Biochemist: A histidine on one of the target's helices sits among several of the binder's side chains. What are these two proteins?

The target, an ArsC/Spx/MgsR family protein from Lactococcus, reads: MITLYYDRGSNSCEKAINWLKMHEIKFIKKHVSKLPKSELVNMLHLTENGFDDILKRTSKAGAEVRRAVAQLEKASFEEAVNFILTHTNLLKVPIVINEEKLLIGYHSEEIRVFLSKEYRNAEVS

The starting design, a 64-residue minibinder, reads: QSLRFQFLTRKQLEKPEVRAAFEEYLAERGLTLESLSQEEVNEAIDEANNSPEAERFVAVIRAQ

Backbone model:
Amino acid sequence: MITLYYDRGSNSCEKAINWLKMHEIKFIKKHVSKLPKSELVNMLHLTENGFDDILKRTSKAGAEVRRAVAQLEKASFEEAVNFILTHTNLLKVPIVINEEKLLIGYHSEEIRVFLSKEYRNAEVS
Amino acid sequence: QSLRFQFLTRKQLEKPEVRAAFEEYLAERGLTLESLSQEEVNEAIDEANNSPEAERFVAVIRAQ
């Protein structure tokens, strides 16, 4: 089952949602604030660079948020996970995920990993 | 340097030197990577990341 996590006002989320609908791909749409702990941990396991791959740049955030994020380099893994779960607006969106695959952001070529093998084979040929 | 929180991920095991370090970690505990399901691998990584052992993987990952 594919789940897409979104936040409001994101053009990339809109594009990803429309792409999945256009290709008739079944998915569940959830607001990013509803990301469960277990899925955040699984999401991290699918990344090459861990938290750096999933977090927005914080250069525009207030000083308190920037300082808190900087402290994550000293935090335990559990502490960092719990911090993100209470600050989900810091996560890049959209997050498109299943048990094996993760895509963060809208990318017209990379999102094709969620097509079935049968569909991809017919289209390429 | 980009901001990286210094923890092992399952995808990083695609890198041979990271995988070798994790296999050594498992062997010290009587386990082999081949004997673990994906869920068991995730659990072992989570345990490692929440222990002092996390530092050994940080060094290997940064050397890549």

Structural biologist: That is the target's His45, and the site also includes its Phe51 and Phe77. Every structure and binding effect here comes from computation, without measurement. Each round is compared with the parent sequence, the best design so far.

Biochemist: What does tryptophan in place of the binder's Asn50 do?

Structural biologist: It scores below the parent sequence. Asn50, in the third helix, rests against the target's Phe77 and hydrogen-bonds to the backbone of Glu78. The bulky indole may be unable to reproduce that fit, but the variant cannot be placed reliably.

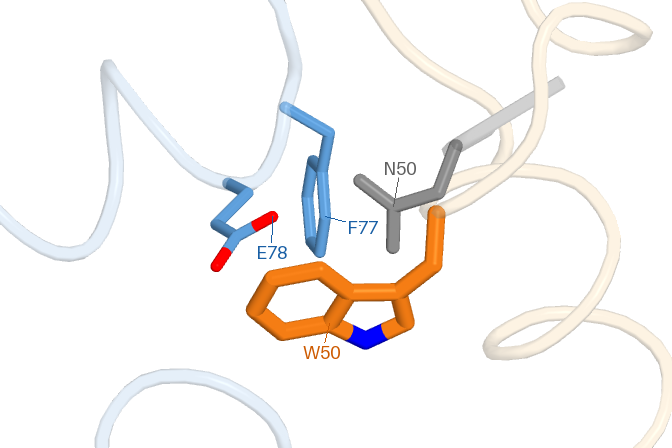
Tryptophan in place of Asn50 near the target's Phe77 and Glu78, with the old side chain gray, the new one orange and target residues blue. Here and below, any dashes link polar atoms that lie close in one sampled model; the discussion ignores those that don't recur across predictions.

Biochemist: And serine in place of Ile45, in the same binder helix?

Structural biologist: The modelled interaction gets weaker. Isoleucine lies against the target's His45, and a small polar serine offers the ring less surface. That is an inference, since the new binding arrangement is uncertain.

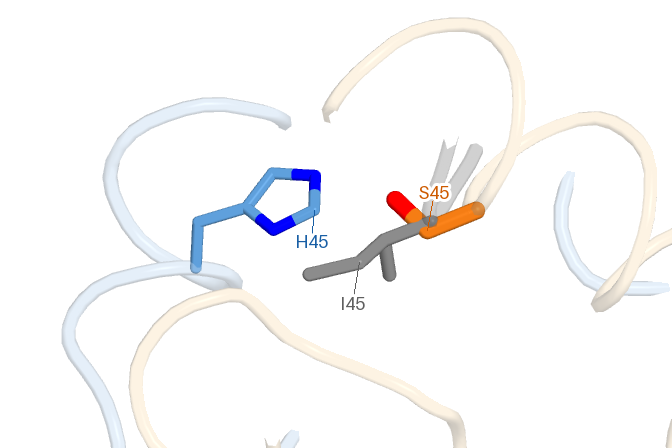
Serine in place of the binder's Ile45, with the target's His45.

Biochemist: How about serine in place of Lys11, in the binder's first helix?

Structural biologist: That scores below the parent too. Lys11 makes a backbone-to-backbone hydrogen bond with the target's His45 and lies along Leu46, Thr47 and Glu48. No dependable pose emerges for serine. It has the same backbone, so the loss of lysine's long side chain probably matters.

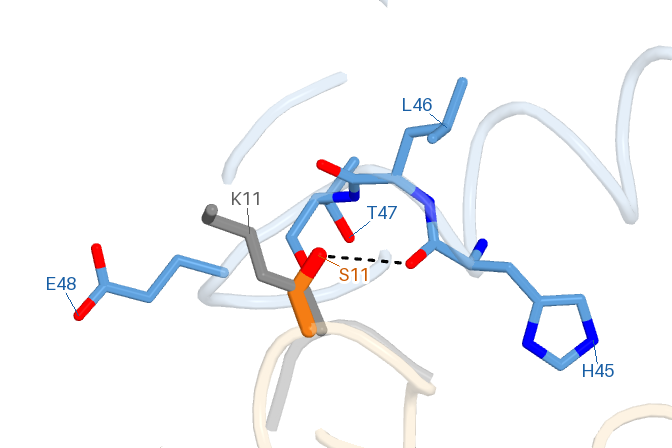
Serine in place of Lys11, with the target's His45, Leu46, Thr47 and Glu48.

Biochemist: What about tyrosine in place of the binder's Asn42, together with glycine in place of its Asn50?

Structural biologist: The pair scores far below the parent. Asn42 touches the target's His45, while Asn50 meets Phe77 and Glu78. Tyrosine adds bulk, and glycine removes a side chain and can loosen a helix. With the docking unresolved, either could be responsible.

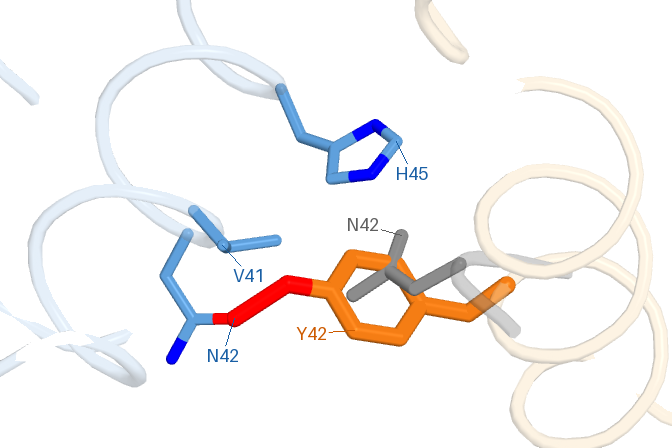
Tyrosine in place of the binder's Asn42, with the target's Val41, Asn42 and His45.

Biochemist: What happens with glutamate in place of Asp46, in the binder's third helix?

Structural biologist: The modelled interaction gets stronger. Aspartate hydrogen-bonds to the target's His45; glutamate keeps that bond and also packs against Val41. Its extra methylene seems to supply useful reach with the same charge. The parent sequence now carries Glu46.

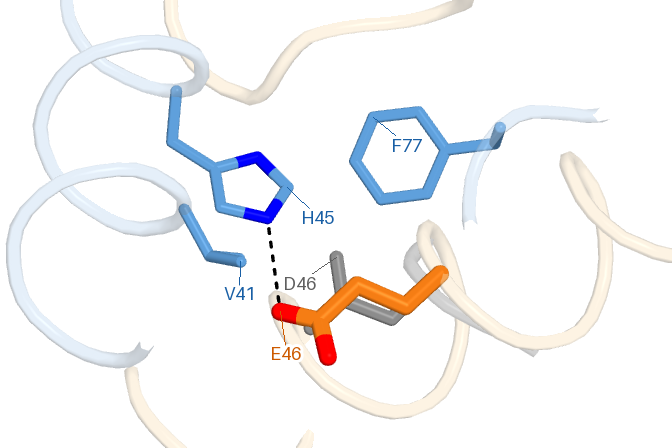
Glutamate in place of Asp46, with the target's Val41, His45 and Phe77.

Biochemist: Then tryptophan in place of the binder's Phe5, with asparagine in place of Glu46?

Structural biologist: Together they score below the parent. Phe5, in the opening loop, nestles against the target's Phe51, Leu55, Leu72 and Glu73, whereas tryptophan finds no lasting contact, perhaps being too large. Asn46 still bonds to His45 but leaves Val41. The binder's Ser2 gains a hydrogen bond to the target's Asp52, yet both changed positions lose packing, and either may account for the drop.

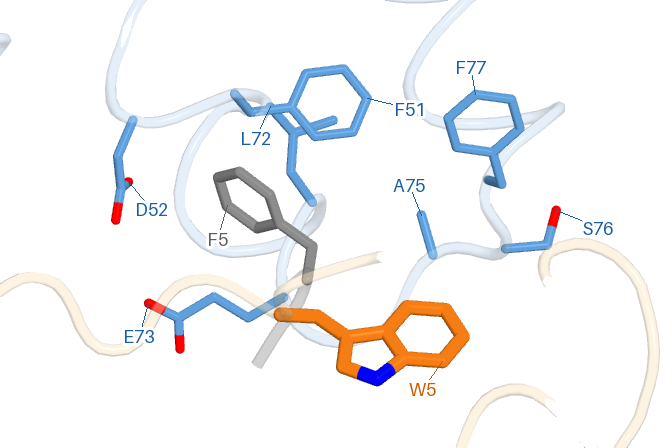
Tryptophan in place of Phe5, with target residues including Phe51, Leu72 and Glu73.

Biochemist: How does methionine fare in place of Asn49, in the binder's third helix?

Structural biologist: Predicted binding weakens. Both side chains touch the target's Phe77, but the binder's Asn50 now trades its packing on that residue for a hydrogen bond to its backbone, and Phe5 loses the target's Glu73. The longer side chain may shift its neighbours.

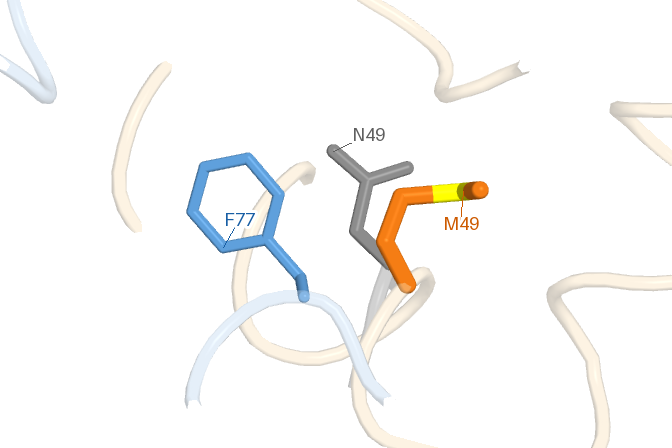
Methionine in place of the binder's Asn49, with the target's Phe77.

Biochemist: And phenylalanine in place of the binder's Leu3, plus glutamine in place of its Asn49?

Structural biologist: This design falls far below the parent. Leu3, in the opening loop, rests on the target's Asp52 at this stage, and Asn49 on Phe77. Both replacements are larger and might crowd the interface, though the model is too uncertain to show it.

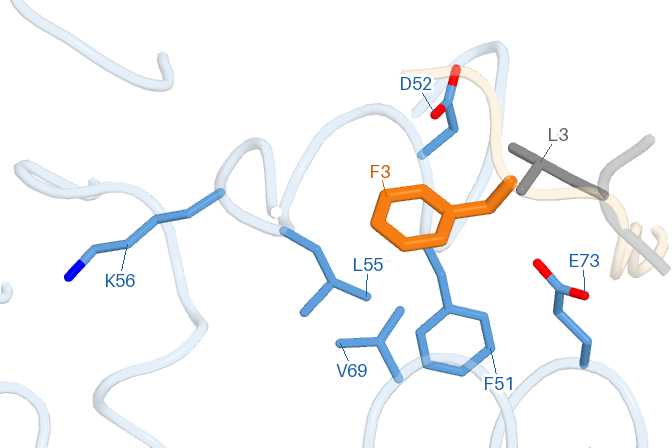
Phenylalanine in place of Leu3, with target residues including Asp52, Leu55 and Glu73.

Biochemist: What of glutamine in place of the binder's Asn42, with tyrosine in place of its Asn50?

Structural biologist: The modelled interaction gets much weaker, and no trustworthy pose remains. The changes fall at contacts with the target's His45 and with Phe77 and Glu78. Their effects cannot be separated, but tryptophan, glycine and tyrosine at position 50 all accompany losses, suggesting that a compact amide suits the exposed target backbone.

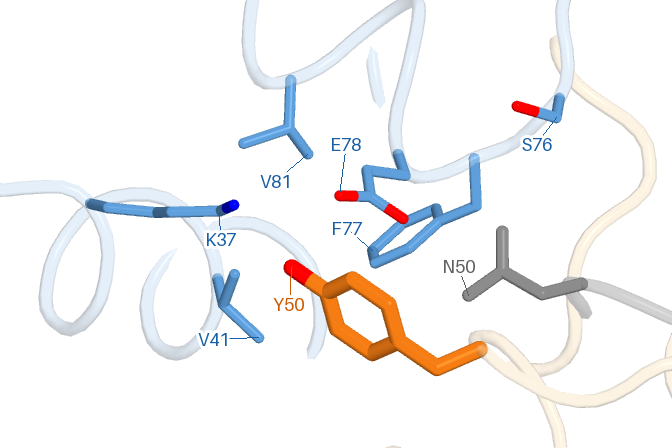
Tyrosine in place of Asn50, with target residues including Phe77 and Glu78.

Biochemist: What follows from leucine in place of the binder's Gln38 and aspartate in place of Glu46?

Structural biologist: The result scores below the parent. Gln38, in the third helix, only grazes the target's Glu99, and leucine makes no persistent contact. Aspartate keeps the His45 bond but gives up Val41, and the binder's Phe5 loses the target's Leu55. This fits the earlier preference for glutamate, although leucine may contribute.

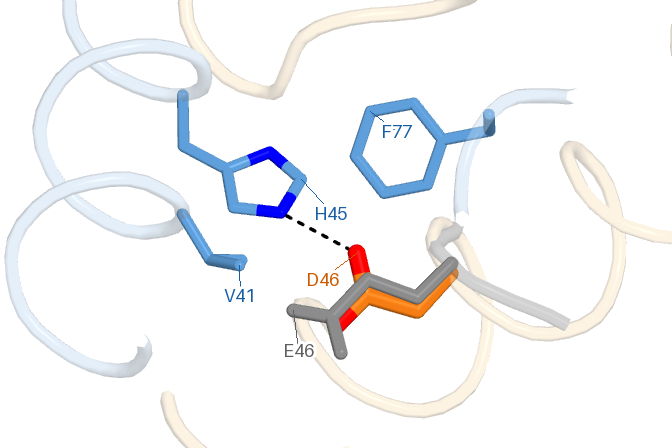
Aspartate in place of Glu46, with the target's Val41, His45 and Phe77.

Biochemist: How about methionine in place of the binder's Gln12, and aspartate in place of its Glu53?

Structural biologist: That scores far above the parent, and both changes are carried forward. Gln12, in the first helix, touches the target's Glu48 and hydrogen-bonds to its backbone. Methionine gives up the bond but lies across both Glu48 and the target's Asn49. Position 53, in the fourth helix, has no stable target contact either way.

Biochemist: So is methionine responsible?

Structural biologist: Plausibly, since a flexible nonpolar chain can cover the carbon atoms of polar residues, but neither change appears alone. The binder's Asn50 also gains a bond to the target's Phe77 backbone and packing on Glu78. Meanwhile its Phe5 leaves the target's Glu73, and its Lys15 loses a salt bridge to Glu48.

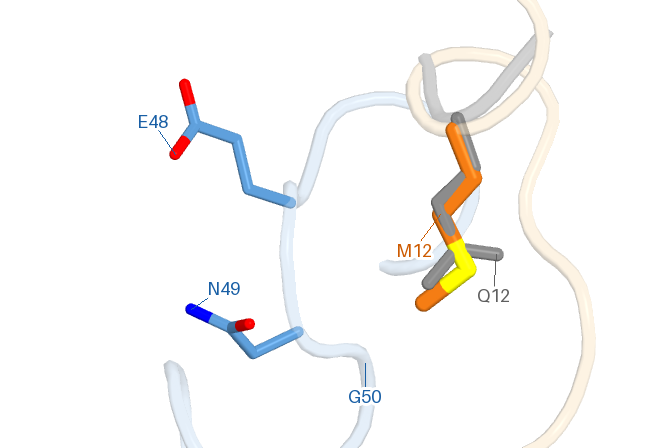
Methionine in place of Gln12, with the target's Glu48, Asn49 and Gly50.

Biochemist: What about leucine in place of the binder's Phe7, with tryptophan in place of Met12?

Structural biologist: Predicted binding becomes much weaker. Phe7, in the opening loop, contacts the target's Phe51, Ser76 and Phe77, and Met12 covers its Glu48 and Asn49. Leucine removes an aromatic ring and tryptophan stiffens a flexible contact, but without a credible pose either explanation stays tentative.

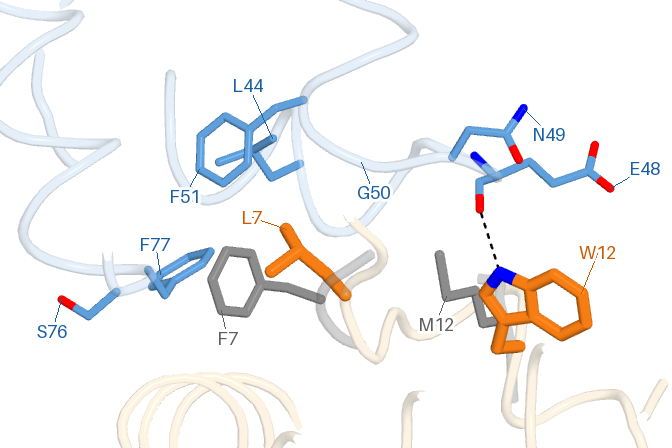
Leucine in place of Phe7 and tryptophan in place of Met12, with target residues including Glu48, Asn49, Phe51 and Phe77.

Biochemist: And tyrosine in place of the binder's Ile45?

Structural biologist: It scores far below the parent, and its placement on the target is unclear. Since small serine also loses ground, isoleucine's contact with the target's His45 may depend on a close match of shape.

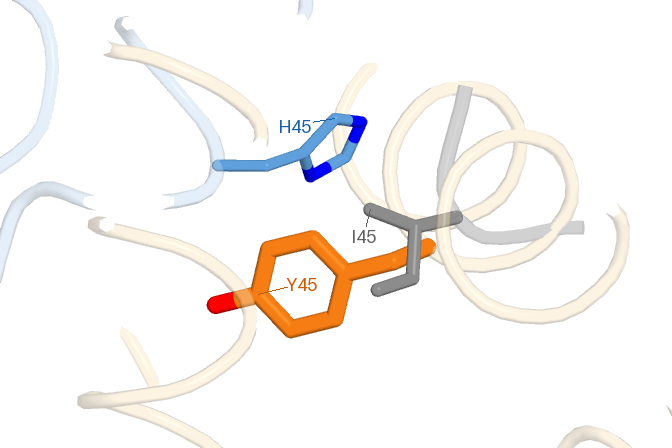
Tyrosine in place of Ile45, laid onto the earlier design's pose beside the target's His45.

Biochemist: What do arginine in place of the binder's Gln1 and tyrosine in place of Phe7 do?

Structural biologist: They weaken the modelled interaction. The terminal residue goes from brushing the target's Asp52 to brushing Glu73. Tyrosine keeps the contacts with Phe51, Ser76 and Phe77 and adds a hydrogen bond to the target's Ala75 backbone. These contacts do not explain the decline.

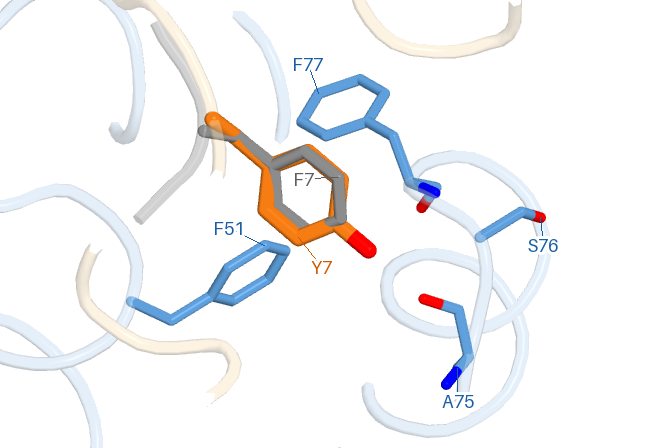
Tyrosine in place of Phe7, with the target's Phe51, Ala75, Ser76 and Phe77.

Biochemist: And leucine in place of the binder's Ile45?

Structural biologist: The modelled interaction gets far weaker. Leucine still touches the target's His45, but the binder's Asn42 loses its packing on that histidine and Glu46 loses its hydrogen bond. Leucine is isoleucine's isomer, so the branching pattern apparently helps position the neighbours.

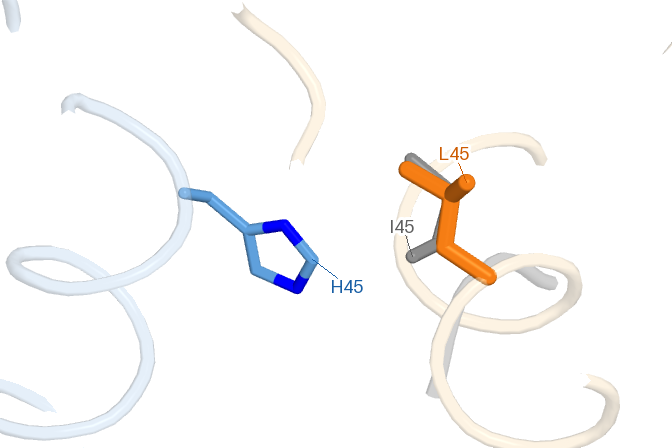
Leucine in place of Ile45, with the target's His45.

Biochemist: What about glycine in place of the binder's Gln1, with leucine in place of Phe5?

Structural biologist: The pair scores about level with the parent, which stays unchanged. Gln1 skims the target's Asp52, while glycine's backbone hydrogen-bonds to Thr58. Leucine preserves Phe5's contacts with the target's Phe51 and Leu72. An aromatic ring may be optional here, though the changes could offset each other.

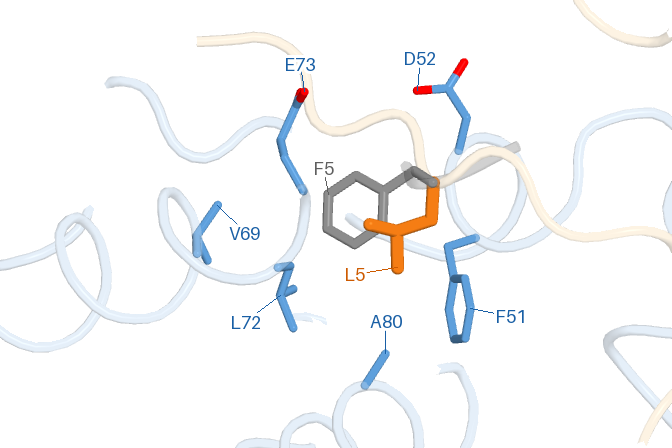
Leucine in place of Phe5, with target residues including Phe51 and Leu72.

Biochemist: Which design comes out best overall?

Structural biologist: The one carrying Met12, Glu46 and Asp53. It scores far above the start, with a confidently predicted interface.

Its sequence is: QSLRFQFLTRKMLEKPEVRAAFEEYLAERGLTLESLSQEEVNEAIEEANNSPDAERFVAVIRAQ

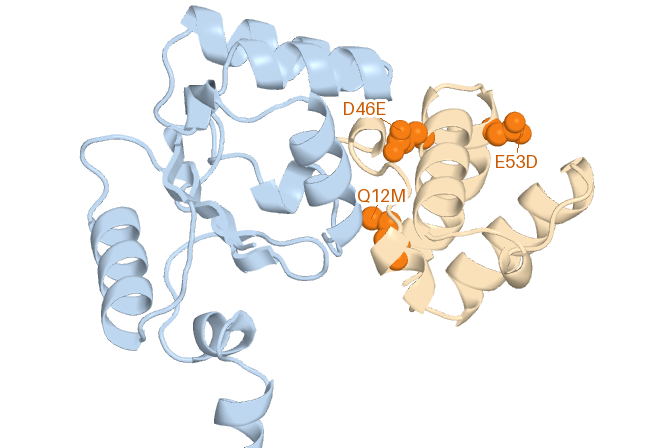
The final complex, with the target pale blue, the binder pale orange and side chains that differ from the start as orange spheres.

Biochemist: So what does this target want from a binder?

Structural biologist: The predictions favor surrounding the target's His45 with the binder's Asn42, a beta-branched Ile45 and a Glu46 long enough to reach Val41, while binder residues 9 to 11 hold the adjoining stretch and Lys11 keeps its long side chain. The target's Phe51 and Phe77 suit phenylalanine at binder position 7, and Phe51 and Leu72 suit phenylalanine or perhaps leucine at 5. Compact asparagines at binder positions 49 and 50 meet Phe77, the latter also bonding to the backbone. Methionine at 12, seen only alongside Asp53, covers the target's Glu48 and Asn49.

The predictions argue against shortening binder positions 11 or 46, replacing Ile45 even with leucine, or enlarging 49 and 50, and less certainly against tryptophan at 5 or 12. An added hydrogen bond alone does not ensure stronger predicted binding.